Editing a two-helix minibinder against an Actinomycetes protein

The target is an unannotated protein from an Actinomycetes bacterium, possibly just one domain of it. All structures here are predicted, and every change in binding is a computer model's judgment, not a measurement.

Target sequence: MHHGDMKISRVIALSLSLALTSAGPTFADPAPTPTYDFKTLMEQYKIAKSAFQAEMSAREHLRATINQNFMSAVNDANRIAKNALRATKIPSAKSEVLAIQKAAIALANATRYSAILAMGQPPEEPLAPTKQEHSSKVAPLKKTKSPKVSASPSS

Starting design: KKRRERLRKRLKRLTKRFRSMIKLIERAARKAKDPEVAYYFKVARRLIRKSRRFNLRMFDEILENA

In silico complex, binder last:
């Protein structure tokens, strides 16, 4: 059974289906704008929120993996350097061991930094729809971007 | 789109750094007169190759889904 393998690709697909809301007024004017369908919007929200939570969990796991890989690489570099320094009696060999240790740590740092950059920003949390029955007495926030032209001046 | 292209360039540079590190360790292992030191450098090479494999695979998955 495929448990918890819902990774980034499923979440991205669910987010895309949430973005499909455009319907142009290309037909003859229909009846008045459909009423606010809270039940359908709530179902879409629940799906989007579940996908968001899954992605946040996957991101947390990925960040933990990145940090674990980094710590492992640093610990390996230090352990190898310690053991090699104990084994060598030659001063120029000590310099080479330390140079390799430093380079391995720098590579581990660069790898971690690049992985964190590649993760990018987290997804936006979806917004729950407003229950219109109870909020009809409270004026909703005006978000219309349609400035009205005042009467044209005569020239 | 430009962010993804920038990340791919960074990944390419990181891959070159892994390759250079492996060559550095190989040279150090060949120059080592003490067999135990040469052994530890060969272990380091193996661990760097393993780290490269895991991290590049992880990067490919991140970029594919980004």
């Amino acid at each position: 059974m495929h448990h918890g393998d819902m990774k980034i690709s499923r979440v991205i697909a669910l987010s895309l289906s949430l973005a499909l809301t455009s319907a142009g007024p290309t037909f003859a004017d229909p009846a008045p704008t459909p009423t606010y369908d809270f039940k359908t919007l709530m179902e879409q929200y629940k799906i989007a929120k579940s996908a968001f939570q899954a992605e946040m969990s996957a991101r947390e796991h990925l960040r933990a993996t990145i940090n674990q890989n980094f710590m492992s690489a640093v610990n390996d570099a230090n352990r190898i350097a310690k053991n090699a320094l104990r084994a060598t009696k030659i001063p120029s060999a000590k310099s080479e061991v330390l140079a390799i240790q430093k380079a391995a740590i720098a590579l581990a740092n660069a790898t971690r930094y690049s992985a964190i950059l590649a993760m990018g920003q987290p997804p936006e949390e979806p917004l729950a729809p407003t229950k219109q029955e109870h909020s009809s007495k409270v004026a909703p926030l005006k978000k219309t971007k349609s400035p009205k032209v005042s009467a044209s001046p005569s020239s | 789109k430009k962010r993804r292209e920038r990340l791919r360039k960074r990944l390419k540079r990181l891959t070159k750094r892994f390759r250079s590190m492996i060559k550095l360790i190989e040279r150090a292992a060949r120059k080592a007169k003490d067999p135990e030191v040469a052994y530890y450098f060969k272990v380091a090479r193996r661990l760097i190759r393993k780290s490269r494999r895991f991290n590049l695979r992880m990067f490919d998955e991140i970029l594919e889904n980004a």

The 66-residue binder lays two helices against a helical surface. Its first helix follows the target from Glu96 to Ala118. Its second shares that stretch and also reaches target residues from Leu62 to Thr88. Each step edits the best design so far, initially the starting design, and is compared with it.

Step 1. What do Leu14Ala and Val43Glu do, where the binder's leucine rests on target Thr111 and its valine grazes target Ile80?

Result: Computed binding drops sharply, and the binder cannot be placed reliably. Lost nonpolar surface may be responsible, but neither edit is tested alone.

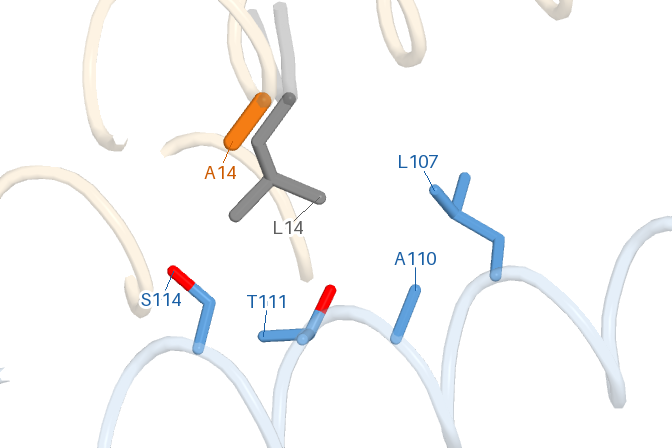
Leu14Ala, with the old side chain gray, the new one orange, and target Leu107, Ala110, Thr111 and Ser114 blue. The close-ups each come from a single predicted structure, whose polar contacts are dashed; a bond that most other predictions lack is treated as absent in the text.

Step 2. What about Phe59Gln, replacing a second-helix ring that lies against target Ser114, Ala115 and Ala118?

Result: The design is predicted to bind far worse. Glutamine finds no lasting contact, probably because a polar amide covers these small residues poorly.

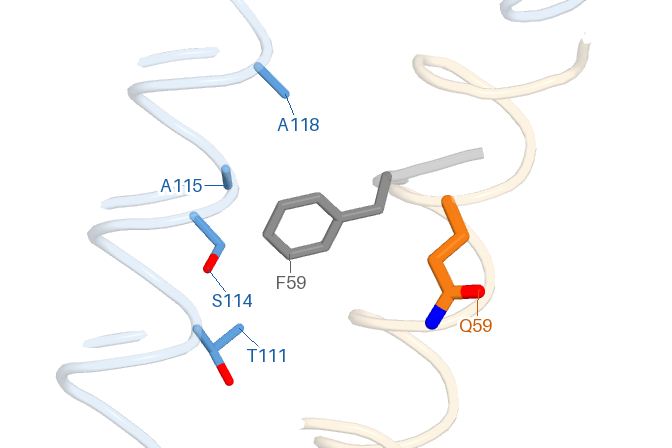
Phe59Gln beside target Thr111, Ser114, Ala115 and Ala118.

Step 3. How does Phe59Ala fare on that same patch?

Result: It ranks far lower, with no dependable placement. Being nonpolar seems insufficient here without the ring's bulk.

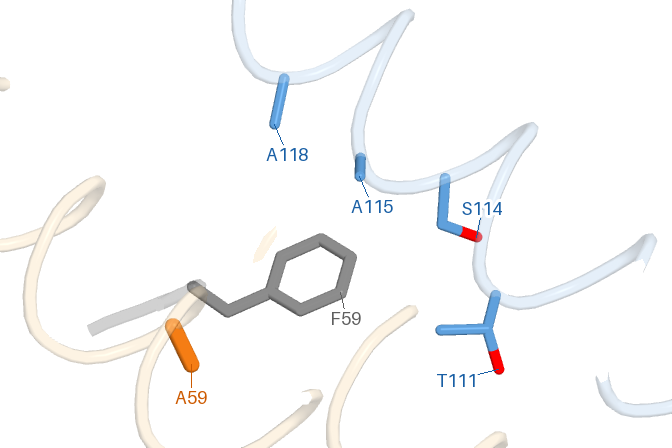
Phe59Ala beside target Thr111, Ser114, Ala115 and Ala118.

Step 4. What follows from Leu14Arg and Asn55Gln, which change a contact with target Thr111 on each binder helix?

Result: The pair is predicted to weaken binding greatly, leaving the binder's position uncertain. The longer polar side chains may not fit around the threonine.

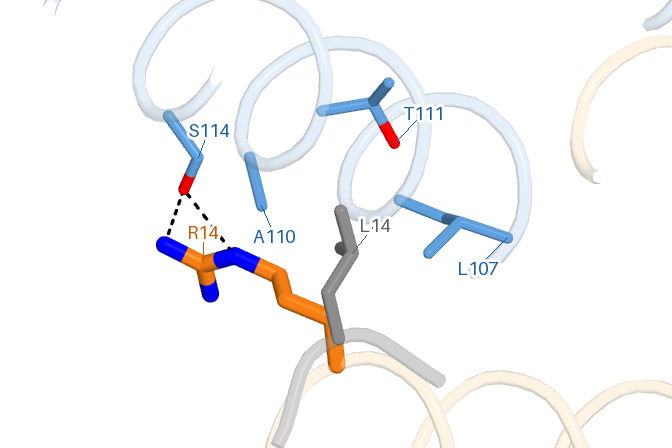
Leu14Arg near target Leu107, Ala110, Thr111 and Ser114.

Step 5. What about Phe18Ala and Leu47Ile, where the ring meets target Leu107 and the leucine meets target Asp76 and Ile80?

Result: This is a much poorer predicted binder, with no clear bound arrangement. Losing the ring could leave a gap, though isoleucine's different branching may also matter.

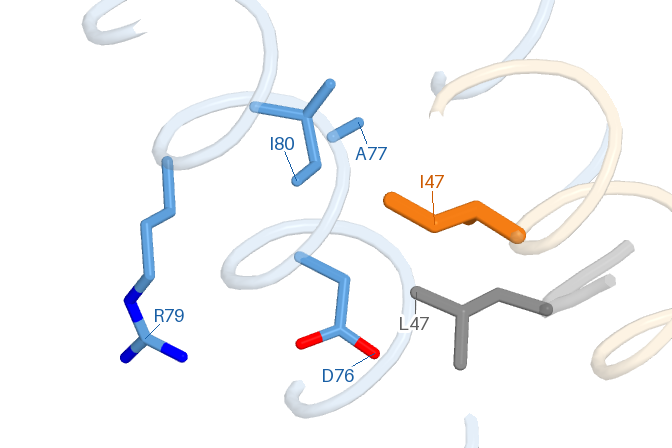
Leu47Ile near target Asp76, Ala77, Arg79 and Ile80.

Step 6. What does Ala44Val do to the second helix's contact with target Ile80?

Result: Computed binding holds about level, and the edit is not kept. Valine touches the same isoleucine, so the extra bulk appears merely tolerated.

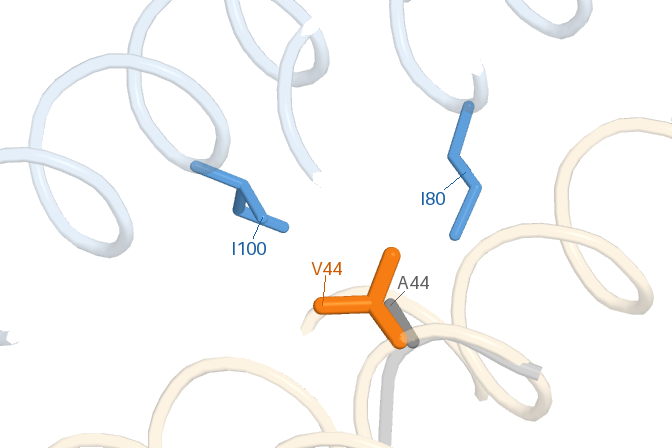
Ala44Val with target Ile80 and Ile100.

Step 7. How does Tyr40Asp fare, replacing a ring that lies on target Asn83 and Ala84?

Result: It ranks far lower. Aspartate hardly reaches them, and binder Val37 loses target Thr88. The broad ring probably helps seat this end of the second helix.

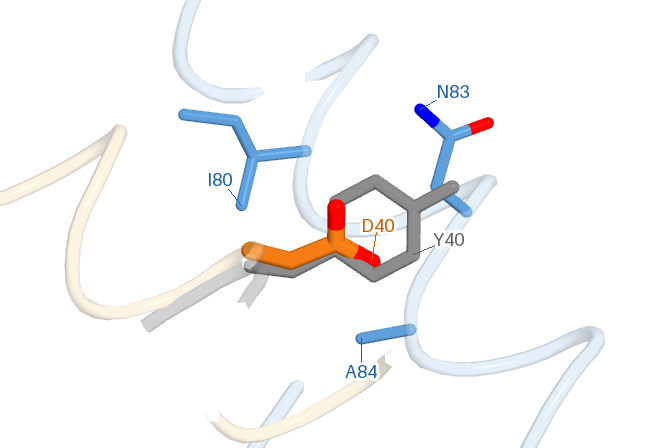
Tyr40Asp with target Ile80, Asn83 and Ala84.

Step 8. What does Leu14Glu alone do at the contact with target Thr111?

Result: Computed binding falls steeply, and no trustworthy placement emerges. All three replacements tried here are consistent with a need for a sizeable nonpolar side chain.

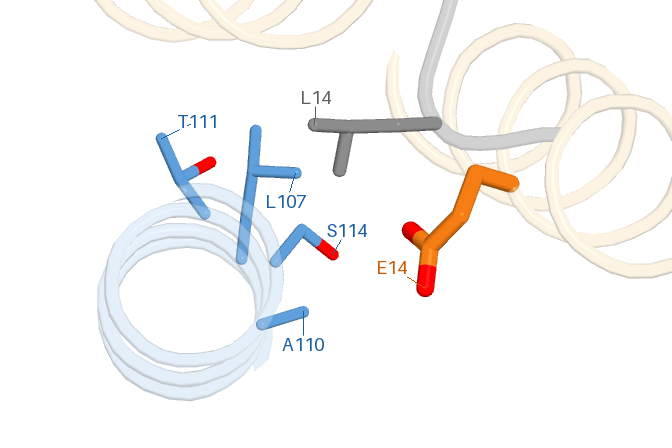
Leu14Glu near target Leu107, Ala110, Thr111 and Ser114.

Step 9. What about Ala28Leu, enlarging a first-helix residue that touches target Glu96 and Ile100?

Result: The design is predicted to bind much worse. Leucine keeps both partners, so the contacts alone do not explain the drop.

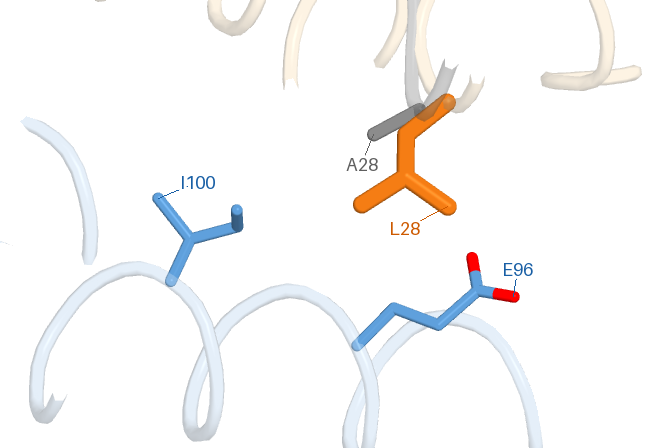
Ala28Leu against target Glu96 and Ile100.

Step 10. How does Ala28Phe fare against those two residues?

Result: It ranks lower, though less severely than leucine. The partners are again unchanged. A small residue may fit best, but the penalty does not simply follow size.

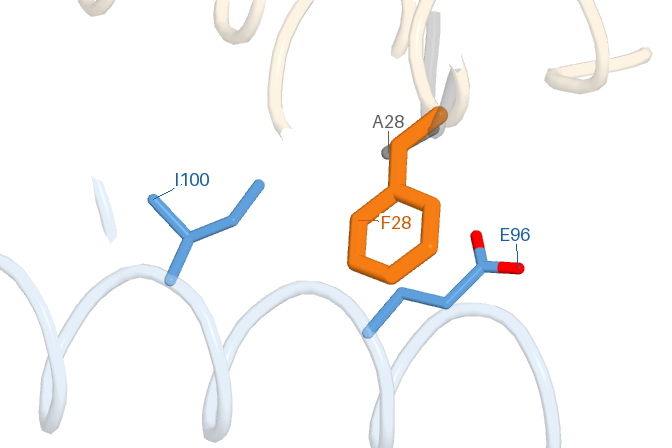
Ala28Phe against target Glu96 and Ile100.

Step 11. What does Glu36Val do early in the second helix, where glutamate leans on target Ala87?

Result: Computed binding goes up, and this becomes the best design so far. Valine keeps the contact and probably suits alanine's methyl group better than a charged side chain does.

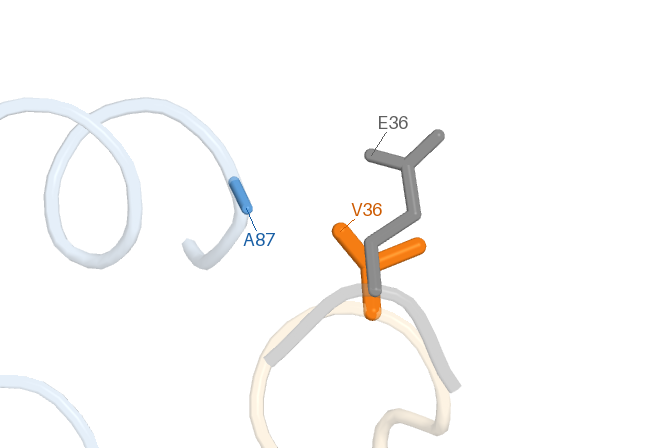
Glu36Val beside target Ala87.

Step 12. With binder Val36 carried forward, what about Phe41Tyr, at a ring now touching target Glu96, Val97 and Ile100?

Result: It ranks about the same and is not kept. Tyrosine retains target Val97 and Ile100, and its hydroxyl brings no evident benefit.

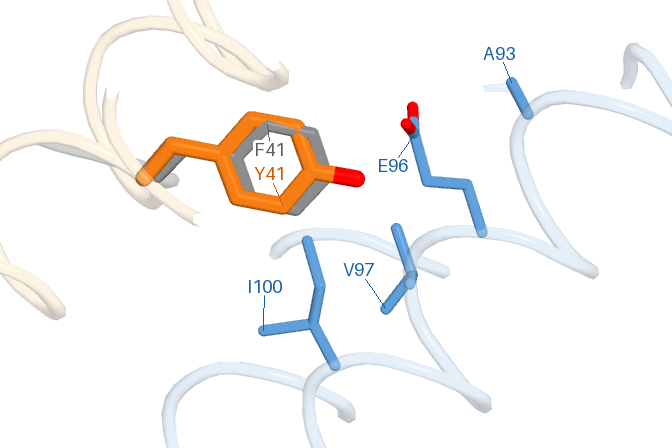
Phe41Tyr among target Ala93, Glu96, Val97 and Ile100.

Step 13. What comes of Leu47Phe and Met58Ser, where leucine meets target Asp76 and Ile80, and methionine meets target Leu62 and Ile66?

Result: Together they are predicted to weaken binding greatly. Phenylalanine keeps both partners, while serine only brushes the target. That suggests lost methionine packing, without clearing the other edit.

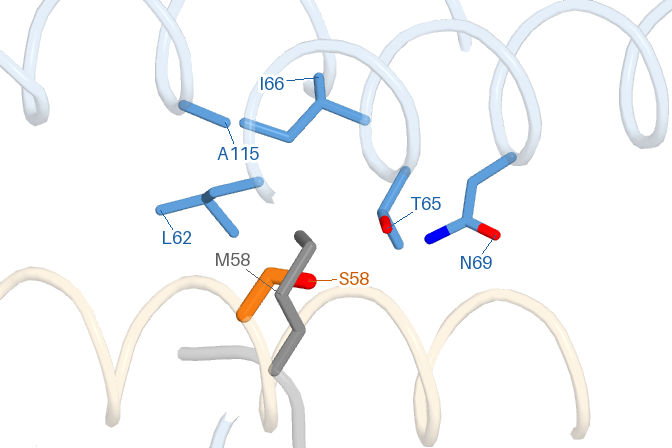
Met58Ser near target Leu62, Thr65, Ile66 and Asn69.

Step 14. What about Asn55Asp and Ile62Ser, where asparagine touches target Thr111 and isoleucine spans target Leu62 and Ala118?

Result: Computed binding goes down sharply. Aspartate keeps its contact, but serine loses target Leu62, and binder Phe59 loses target Ala115. A new salt bridge from binder Lys31 to target Glu96 apparently cannot compensate.

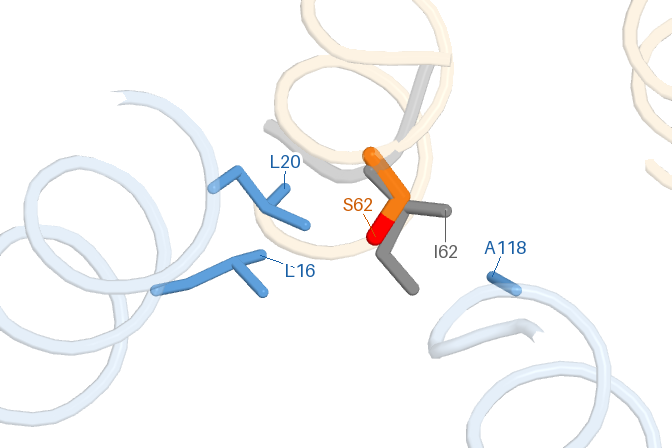
Ile62Ser with target Leu16, Leu20 and Ala118, the old binder overlaid on the new pose.

Step 15. What does Arg17Leu do, where the first helix skims target Ala106, Leu107 and Ala110?

Result: Predicted binding is essentially unchanged, so arginine stays. Leucine also makes only glancing contact, suggesting a peripheral position.

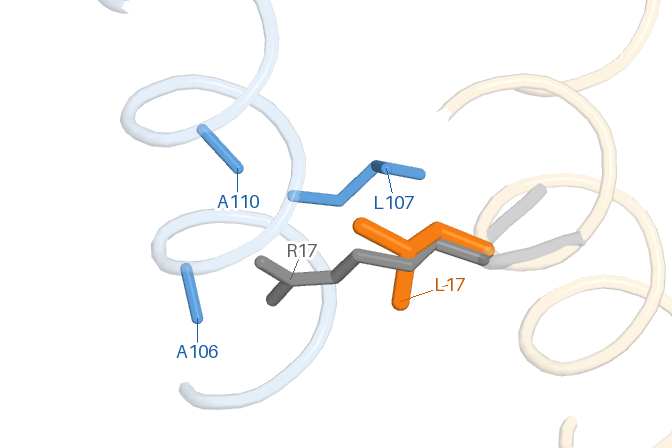
Arg17Leu near target Ala106, Leu107 and Ala110.

Step 16. How do Val37Thr and Phe41Trp fare, where valine sits on target Thr88 and phenylalanine on target Glu96, Val97 and Ile100?

Result: They make a far poorer predicted binder. Threonine's contact is faint, while tryptophan keeps the ring's partners. Added polarity or added bulk could be the cause.

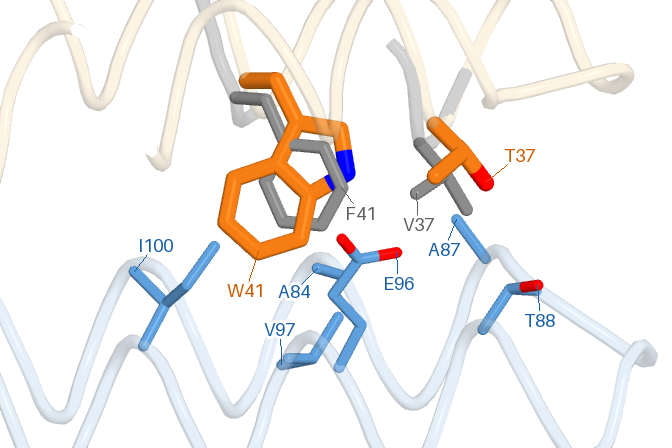
Phe41Trp and Val37Thr with target Ala87, Thr88, Glu96, Val97 and Ile100.

Step 17. What about Ile48Leu and Ile62Lys, where the first isoleucine grazes target Ala104 and the second spans target Leu62 and Ala118?

Result: The design ranks far lower. The new leucine reaches target Leu107, but lysine loses target Leu62. As with serine, a polar residue at binder position 62 may be costly, though neither is tested alone.

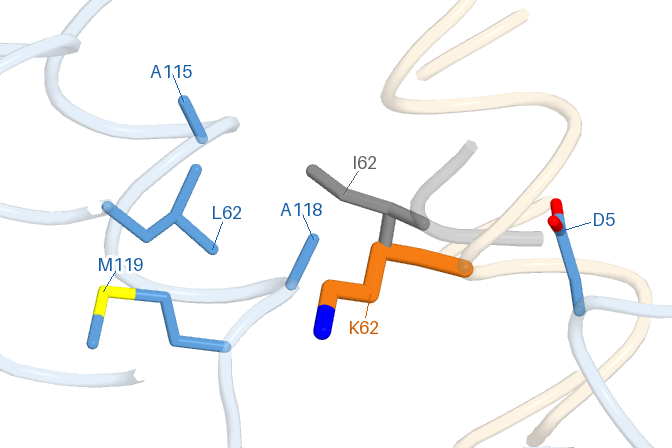
Ile62Lys near target Leu62, Ala115, Ala118 and Met119.

Step 18. What do Phe18Tyr and Phe54Asn do, where the first ring rests on target Leu107 and the second brushes target Asn69?

Result: The design is predicted to bind better, and both edits are kept. Tyrosine holds target Leu107 and adds a hydrogen bond to target Thr111. Binder Asn54 stays marginal, while its neighbour Asn55 gains a hydrogen bond to target Asn69. These bonds plausibly help, but the credit belongs to the pair of edits.

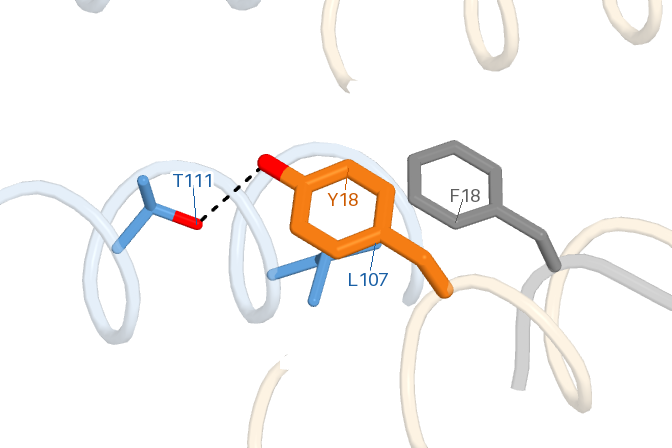
Phe18Tyr with target Leu107 and Thr111.

The best design overall carries Glu36Val, Phe18Tyr and Phe54Asn. It ranks higher than the start, and its interface is predicted with confidence.

Final design: KKRRERLRKRLKRLTKRYRSMIKLIERAARKAKDPVVAYYFKVARRLIRKSRRNNLRMFDEILENA

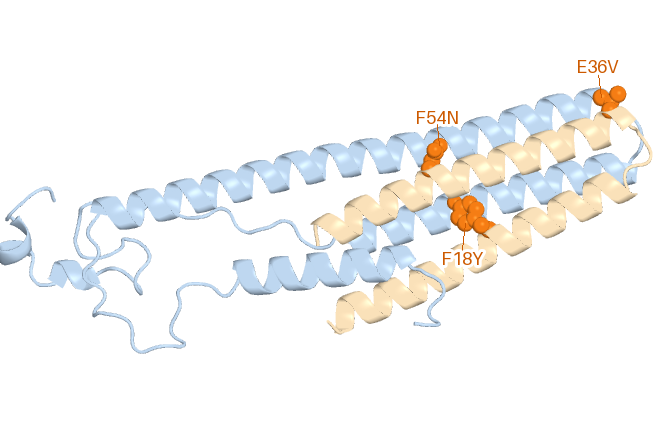
The final complex, with the target pale blue, the binder pale orange, and binder Tyr18, Val36 and Asn54 as orange spheres.

What does this target want from a binder? The predictions favor broad nonpolar coverage of its helices. Single edits support leucine at binder position 14 against target Thr111, an aromatic ring at 40 over target Asn83 and Ala84, and another at 59 over target Ser114 and Ala115. They also favor alanine at 28 and valine over glutamate at 36, and accept phenylalanine or tyrosine at 41.

Paired edits suggest, less firmly, keeping binder Val37, Met58 and Ile62 nonpolar, and combining a hydrogen-bonding tyrosine at 18 with asparagine at 54. The predictions discourage charge at 14, small or polar substitutes for the rings at 40 and 59, and bulk at 28.